Student: The target is the T9SS type A sorting domain-containing protein from an Aequorivita species.

Target sequence: DCSLGTNDINEKLFSIYPNPVNEVLVLNGTKNIGKLKTQIYSTEGKILNTQHIDFNNQTSIDVSNLSSGIYFLKIGDESGRVEVKKFVKQ

Starting minibinder: DEQTYTLTFSIKRKNGEIVKAFFFVFLNGKDISDKIKSSSDNNSVTIDGEVFSFAEPDKETNTYNLTVFIFAEDENGDIHFFKFDYRIRKKQ

Tutor: All the structures and binding effects we discuss come from computer prediction, not from laboratory measurement.

Student: What happens with D31Y and F71Y in the binder?

Tutor: This mutant badly underperforms the starting design, our reference, in silico. Binder D31 forms a salt bridge with target K86, and binder F71 rests against target Y41, F72 and V84. The changes remove a charge and add a hydroxyl to a greasy contact. Either could be costly, but the mutant has no reliable pose to inspect.

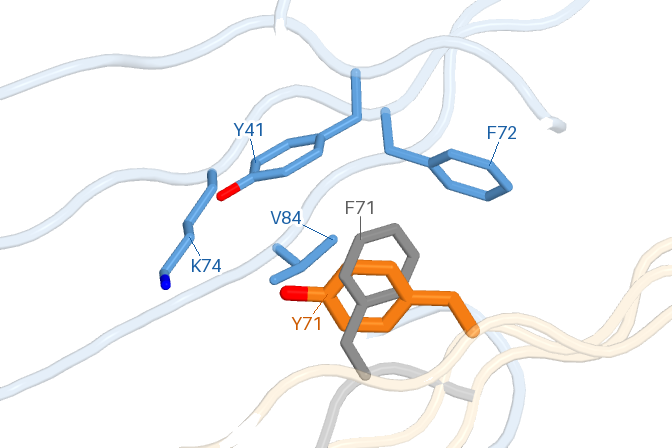
F71Y near target Y41, F72, K74 and V84, with the old side chain in gray, the new one in orange and target residues in blue. Dashes in these pictures mark polar contacts in a single prediction; the text follows the consensus of the predictions, so the two can differ.

Student: How about F22L with F69W?

Tutor: They are predicted to weaken binding greatly. In the reference, binder F22 lies across target V82, E83 and V84, while binder F69 meets target T43 and F72. Leucine offers less surface and tryptophan needs more room, so the fit may suffer, though the mutant's placement is too uncertain to tell.

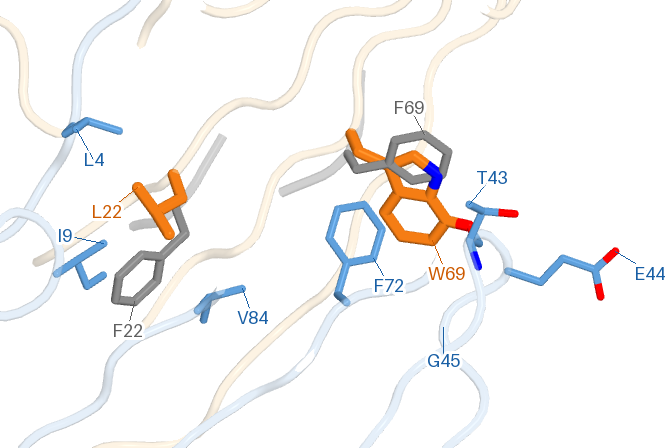
F22L and F69W with target residues including T43, F72 and V84.

Student: And F23L with S38A?

Tutor: This mutant outperforms in silico and becomes the reference. Neither old side chain has a steady target contact; now L23 grazes target G5, and A38 grazes target L4 and T6. The binder also shifts, gaining a backbone hydrogen bond from its A21 to target G5 and contact between its S40 and target L4. Engaging the target's N-terminal loop may explain the gain.

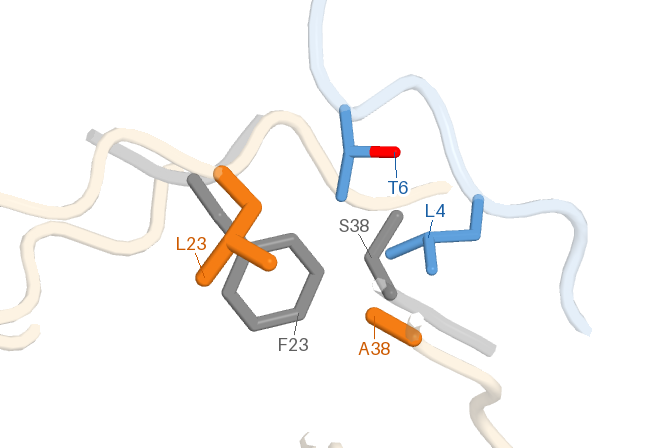
S38A and F23L beside target L4 and T6.

Student: What do F24I, D41S and N42R do?

Tutor: The mutant underperforms by a wide margin in silico. On the binder's second strand, F24 spans target F72, V84, K85 and K86, whereas isoleucine reaches only F72 and K86. Binder position 41 still brushes target C2, but R42 gives up slight contacts with target D1 and C2. Binder F22, S40 and I79 each lose a contact too. Losing the broad ring is a plausible cause, though it isn't isolated.

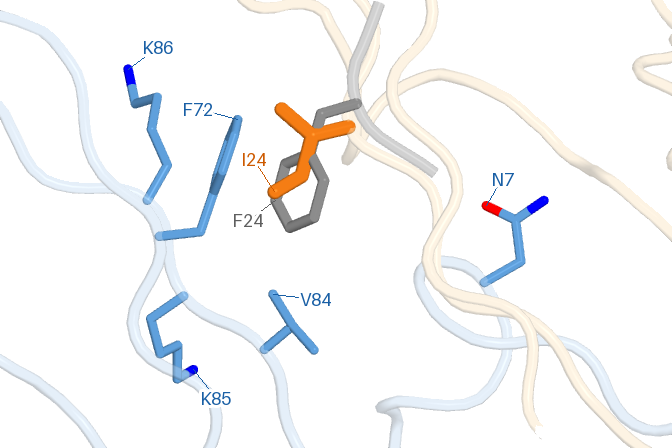
F24I among target N7, F72, V84, K85 and K86.

Student: What about F71I and E73Q, on the binder's fifth strand?

Tutor: That pair is predicted to weaken binding. Isoleucine keeps target F72 and V84 but loses Y41, while Q73 sits more firmly on target V82 than glutamate does. Binder K20 gains a hydrogen bond to that valine's backbone, but binder I79 loses touch with it, and binder F81 trades target E44 for Y41 and F72. The rearrangement apparently fails to compensate.

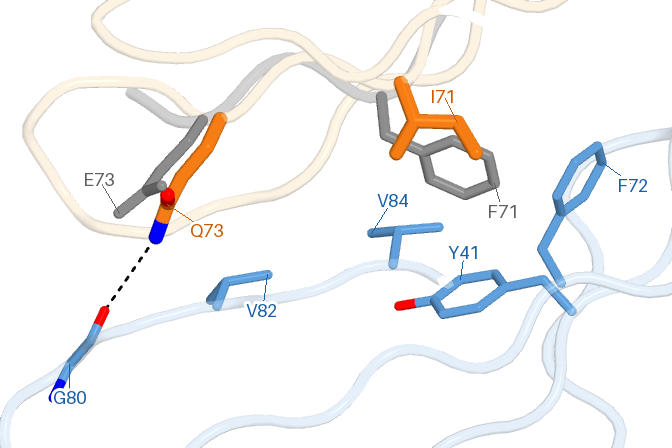
F71I and E73Q near target Y41, F72, G80, V82 and V84.

Student: Suppose the binder gets F24L and F81E?

Tutor: Predicted binding weakens sharply, and no dependable pose emerges. Position 24 again loses its broad ring. Binder F81, on the sixth strand, lies against target E44 and G45, so a glutamate there could bring two negative charges together.

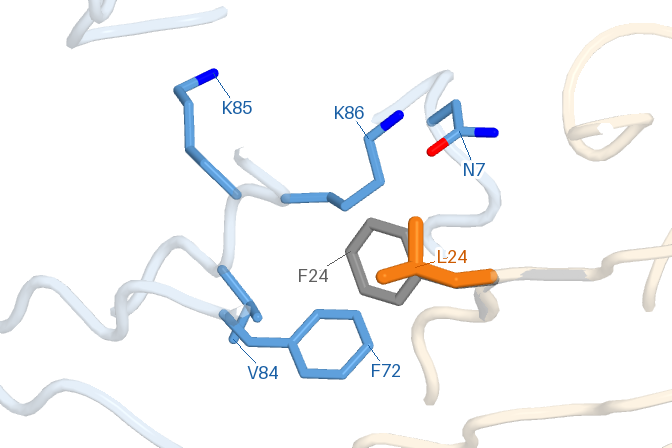
F24L laid onto the reference pose, with target N7, F72, V84, K85 and K86.

Student: How do A21M and A38L fare?

Tutor: They underperform in silico. Binder A21 in the reference makes backbone hydrogen bonds with target S3 and G5, and binder A38 lightly touches target L4 and T6. With the larger side chains the pose moves and those contacts vanish, along with binder S40's contact with L4. The added bulk may keep the target's loop from settling alongside the binder.

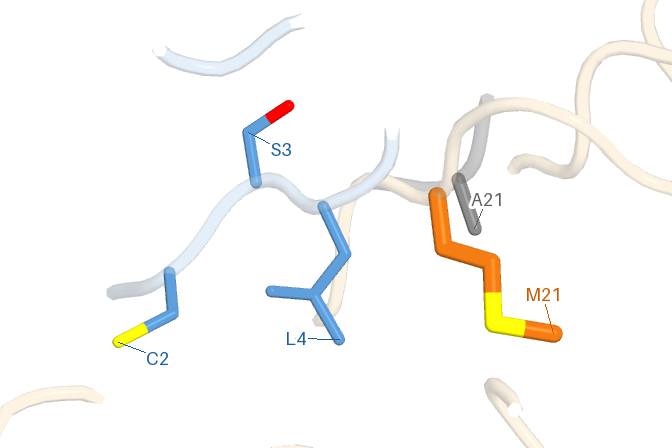
A21M beside target C2, S3 and L4.

Student: What comes of D31Q with I79V?

Tutor: The prediction is much weaker binding. Valine at binder position 79 keeps isoleucine's contacts with target K74 and V82. In the binder's loop, however, Q31 makes only a hydrogen bond to target K86, where aspartate provides packing and a salt bridge. That makes the lost charge pairing the likelier cause.

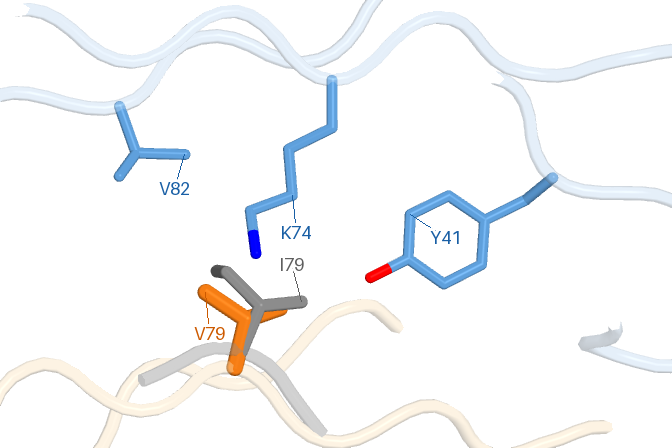
I79V near target Y41, K74 and V82.

Student: And I18V, F22N and E73A together?

Tutor: In silico, they underperform severely, leaving the binder's position unresolved. Binder I18 only skims target C2, and binder E73 skims target G80 and V82. Binder F22 has the fuller contact, along target V82 to V84, which short, polar asparagine may cover poorly. Still, the blame can't be assigned.

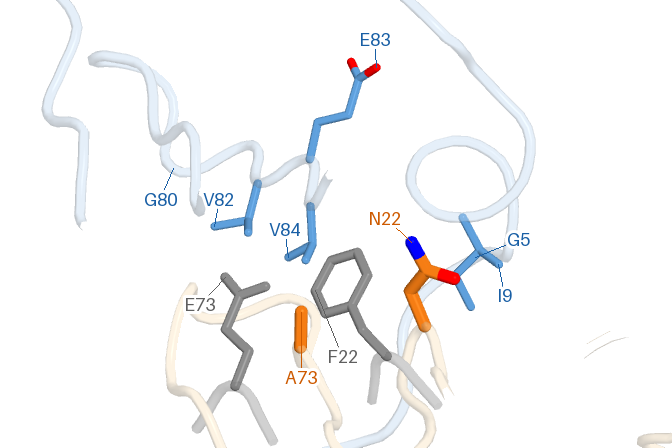
F22N and E73A with target residues including G80, V82, E83 and V84.

Student: What is the effect of F71E and I79L?

Tutor: They are predicted to weaken binding drastically, with no trustworthy pose. Glutamate would put a charge against target Y41, F72 and V84, where burying it should be expensive. Leucine stays hydrophobic but alters the shape facing target K74 and V82.

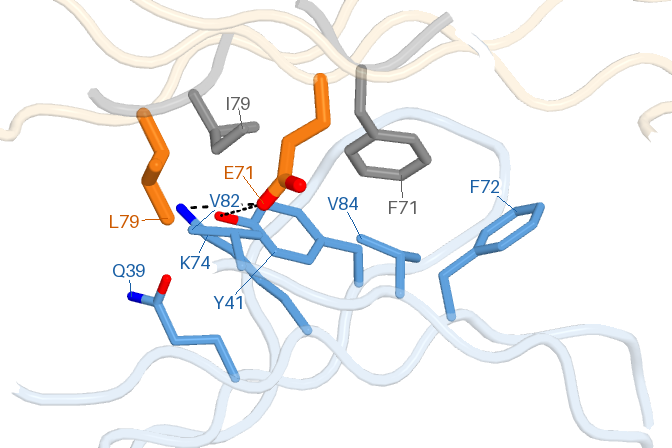
F71E and I79L near target Q39, Y41, F72, K74, V82 and V84.

Student: What if D31Y is paired with F71H?

Tutor: This mutant also underperforms heavily in silico and can't be placed with confidence. Histidine keeps a ring for target Y41, F72 and V84, but a smaller, more polar one. Since tyrosine again removes the charge facing target K86, we can't judge histidine alone.

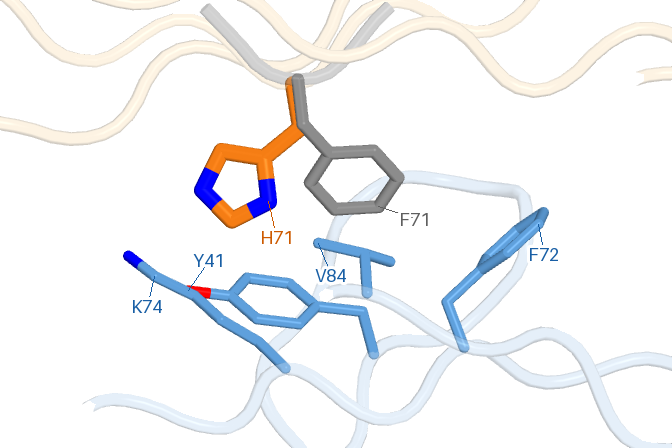
F71H with target Y41, F72, K74 and V84.

Student: How does L7Q with I79V do?

Tutor: It is predicted to strengthen binding, so both changes enter the reference. Position 7, on the binder's first strand, has no steady target contact before or after, and V79 still meets target K74 and V82. The contacts don't explain the gain. But valine is evidently acceptable here, which supports suspecting D31Q in the earlier pairing.

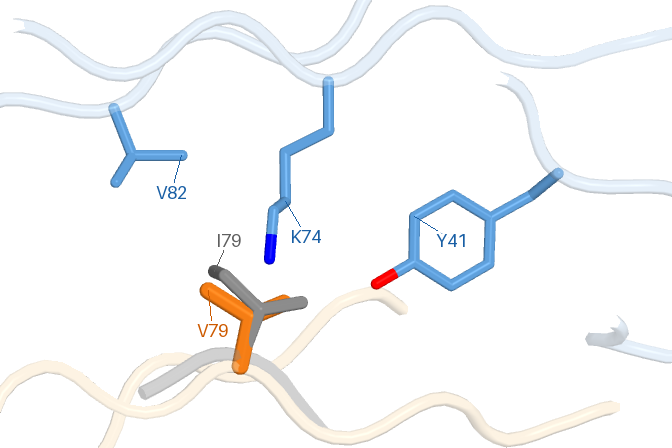
I79V alongside target Y41, K74 and V82.

Student: What about L23F and V79I?

Tutor: Restoring those two starting residues underperforms in silico. Binder L23's faint contact with target N7 disappears with phenylalanine, and I79 retains target K74 but loses V82 as the pose shifts. The smaller pair may seat the binder better, though their effects aren't separated.

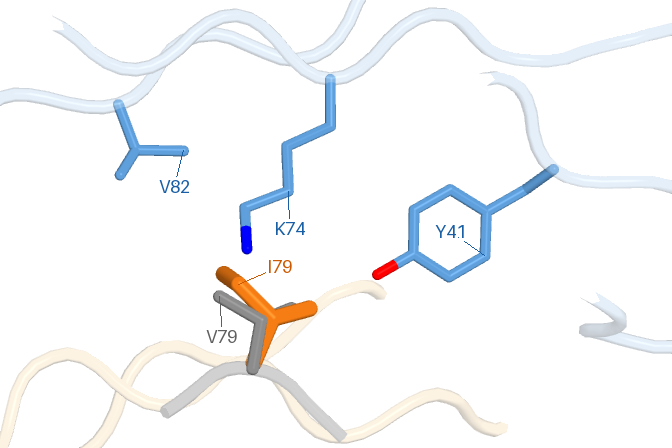
V79I near target Y41, K74 and V82.

Student: And A38I with N42M?

Tutor: Predicted binding is essentially unchanged, and the reference stays. Binder I38 rests on target T6, where alanine just brushes L4, while binder M42 loses asparagine's slight contact with target C2. So a larger residue can fit at 38, and bulk there probably doesn't by itself account for the earlier loss with A21M and A38L.

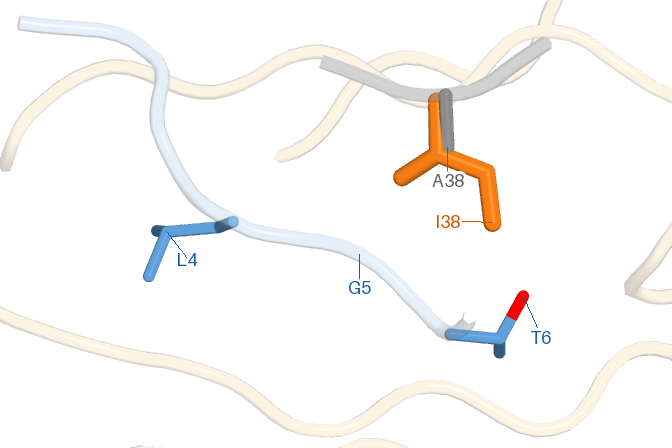
A38I beside target L4, G5 and T6.

Student: What do F69D and F71W give?

Tutor: A mutant that underperforms dramatically in silico, without a credible pose. Both binder phenylalanines contact target F72, with F69 also meeting T43, and F71 meeting Y41 and V84. Aspartate brings charge to this largely nonpolar surface, and tryptophan may crowd it.

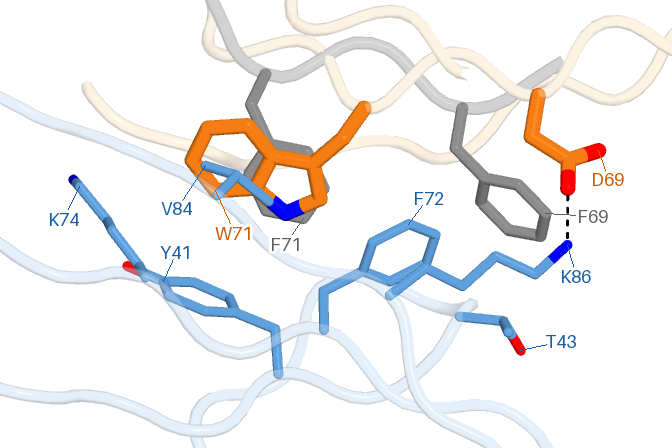
F71W and F69D with target Y41, T43, F72, K74, V84 and K86.

Student: How about F22Q, S39T and K83R?

Tutor: Together they outperform in silico and become the reference. Binder Q22 gives up phenylalanine's contacts with target V82 and E83, but stays against V84 and hydrogen bonds to its backbone. Binder R83 exchanges lysine's salt bridge with target E44 for a hydrogen bond to the backbone of target T43. Binder T39 loses serine's light touch on target L4. The new backbone bonds may be responsible, and glutamine may reach where the shorter asparagine can't, but no single change can take the credit.

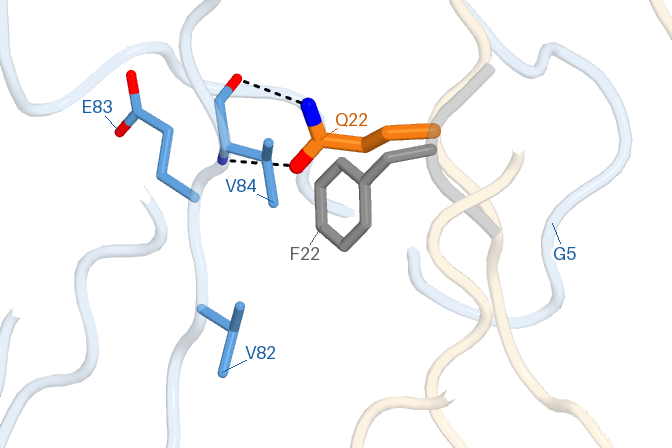
F22Q near target G5, V82, E83 and V84.

Student: What happens with T39N, F71M and E73W?

Tutor: They are predicted to weaken binding substantially. Binder position 39 remains without a steady contact, M71 keeps target Y41, F72 and V84, and W73 presses on target V82 and V84, beyond glutamate's glancing touch. Yet the pose shifts: binder F81 gains target F72, while binder V79 loses target V82 and binder R83 loses its hydrogen bond. Added contact in one place seems to cost fit elsewhere.

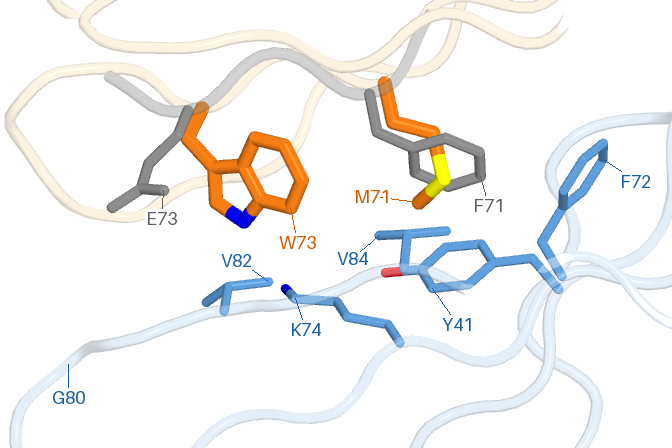
F71M and E73W among target Y41, F72, K74, G80, V82 and V84.

Student: And L23K, F71M and V79A?

Tutor: This mutant underperforms the reference by far in silico, and its pose is unreliable. Binder L23 has no steady target contact at this stage, so lysine's effect is unclear. Methionine removes the ring facing target Y41, F72 and V84, and alanine may be too short to reach target K74 and V82.

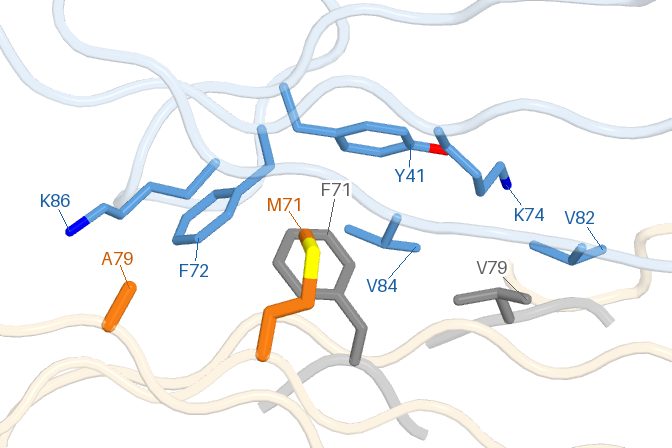
F71M and V79A near target Y41, F72, K74, V82, V84 and K86.

Student: Which design comes out best overall?

Tutor: The one carrying L7Q, F22Q, F23L, S38A, S39T, I79V and K83R. It far outperforms the starting design in silico, and its predicted interface is confident.

Final sequence: DEQTYTQTFSIKRKNGEIVKAQLFVFLNGKDISDKIKATSDNNSVTIDGEVFSFAEPDKETNTYNLTVFIFAEDENGDVHFFRFDYRIRKKQ

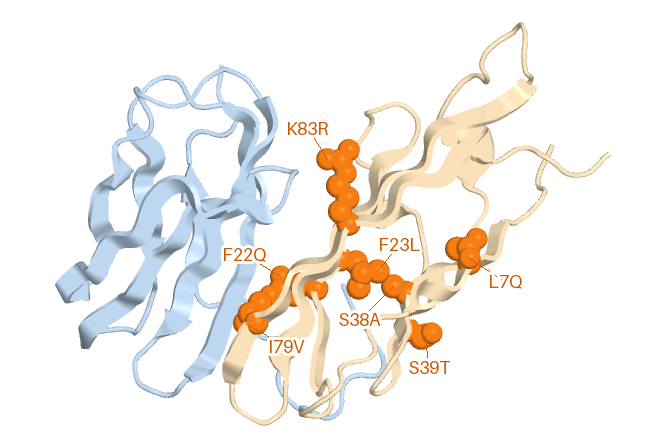
The final complex, with the target in pale blue, the binder in pale orange and side chains that differ from the start as orange spheres.

Student: So what does this target want from a binder?

Tutor: The predictions favor phenylalanines over the target's strands: binder F24 against F72 and V84 to K86, F26 against I70 and K86, F69 against T43 and F72, and F71 against Y41, F72 and V84. Binder F81 covers target E44 and G45 nearby. Every mutant replacing F24, F69, F71 or F81 underperforms, although each carries other changes, and F26 is never varied.

Around these rings, the predictions favor a negative charge at binder 31 for target K86, a compact hydrophobic valine at 79 for target K74 and V82, and long polar side chains, Q22 and R83, that reach the backbones of target V84 and T43. More tentatively, they favor alanine at binder 21 and leucine at 23, toward the target's N-terminal loop. They argue against neutralizing D31, putting charge in place of the rings, or resizing those rings, even when the replacement keeps the same neighbors.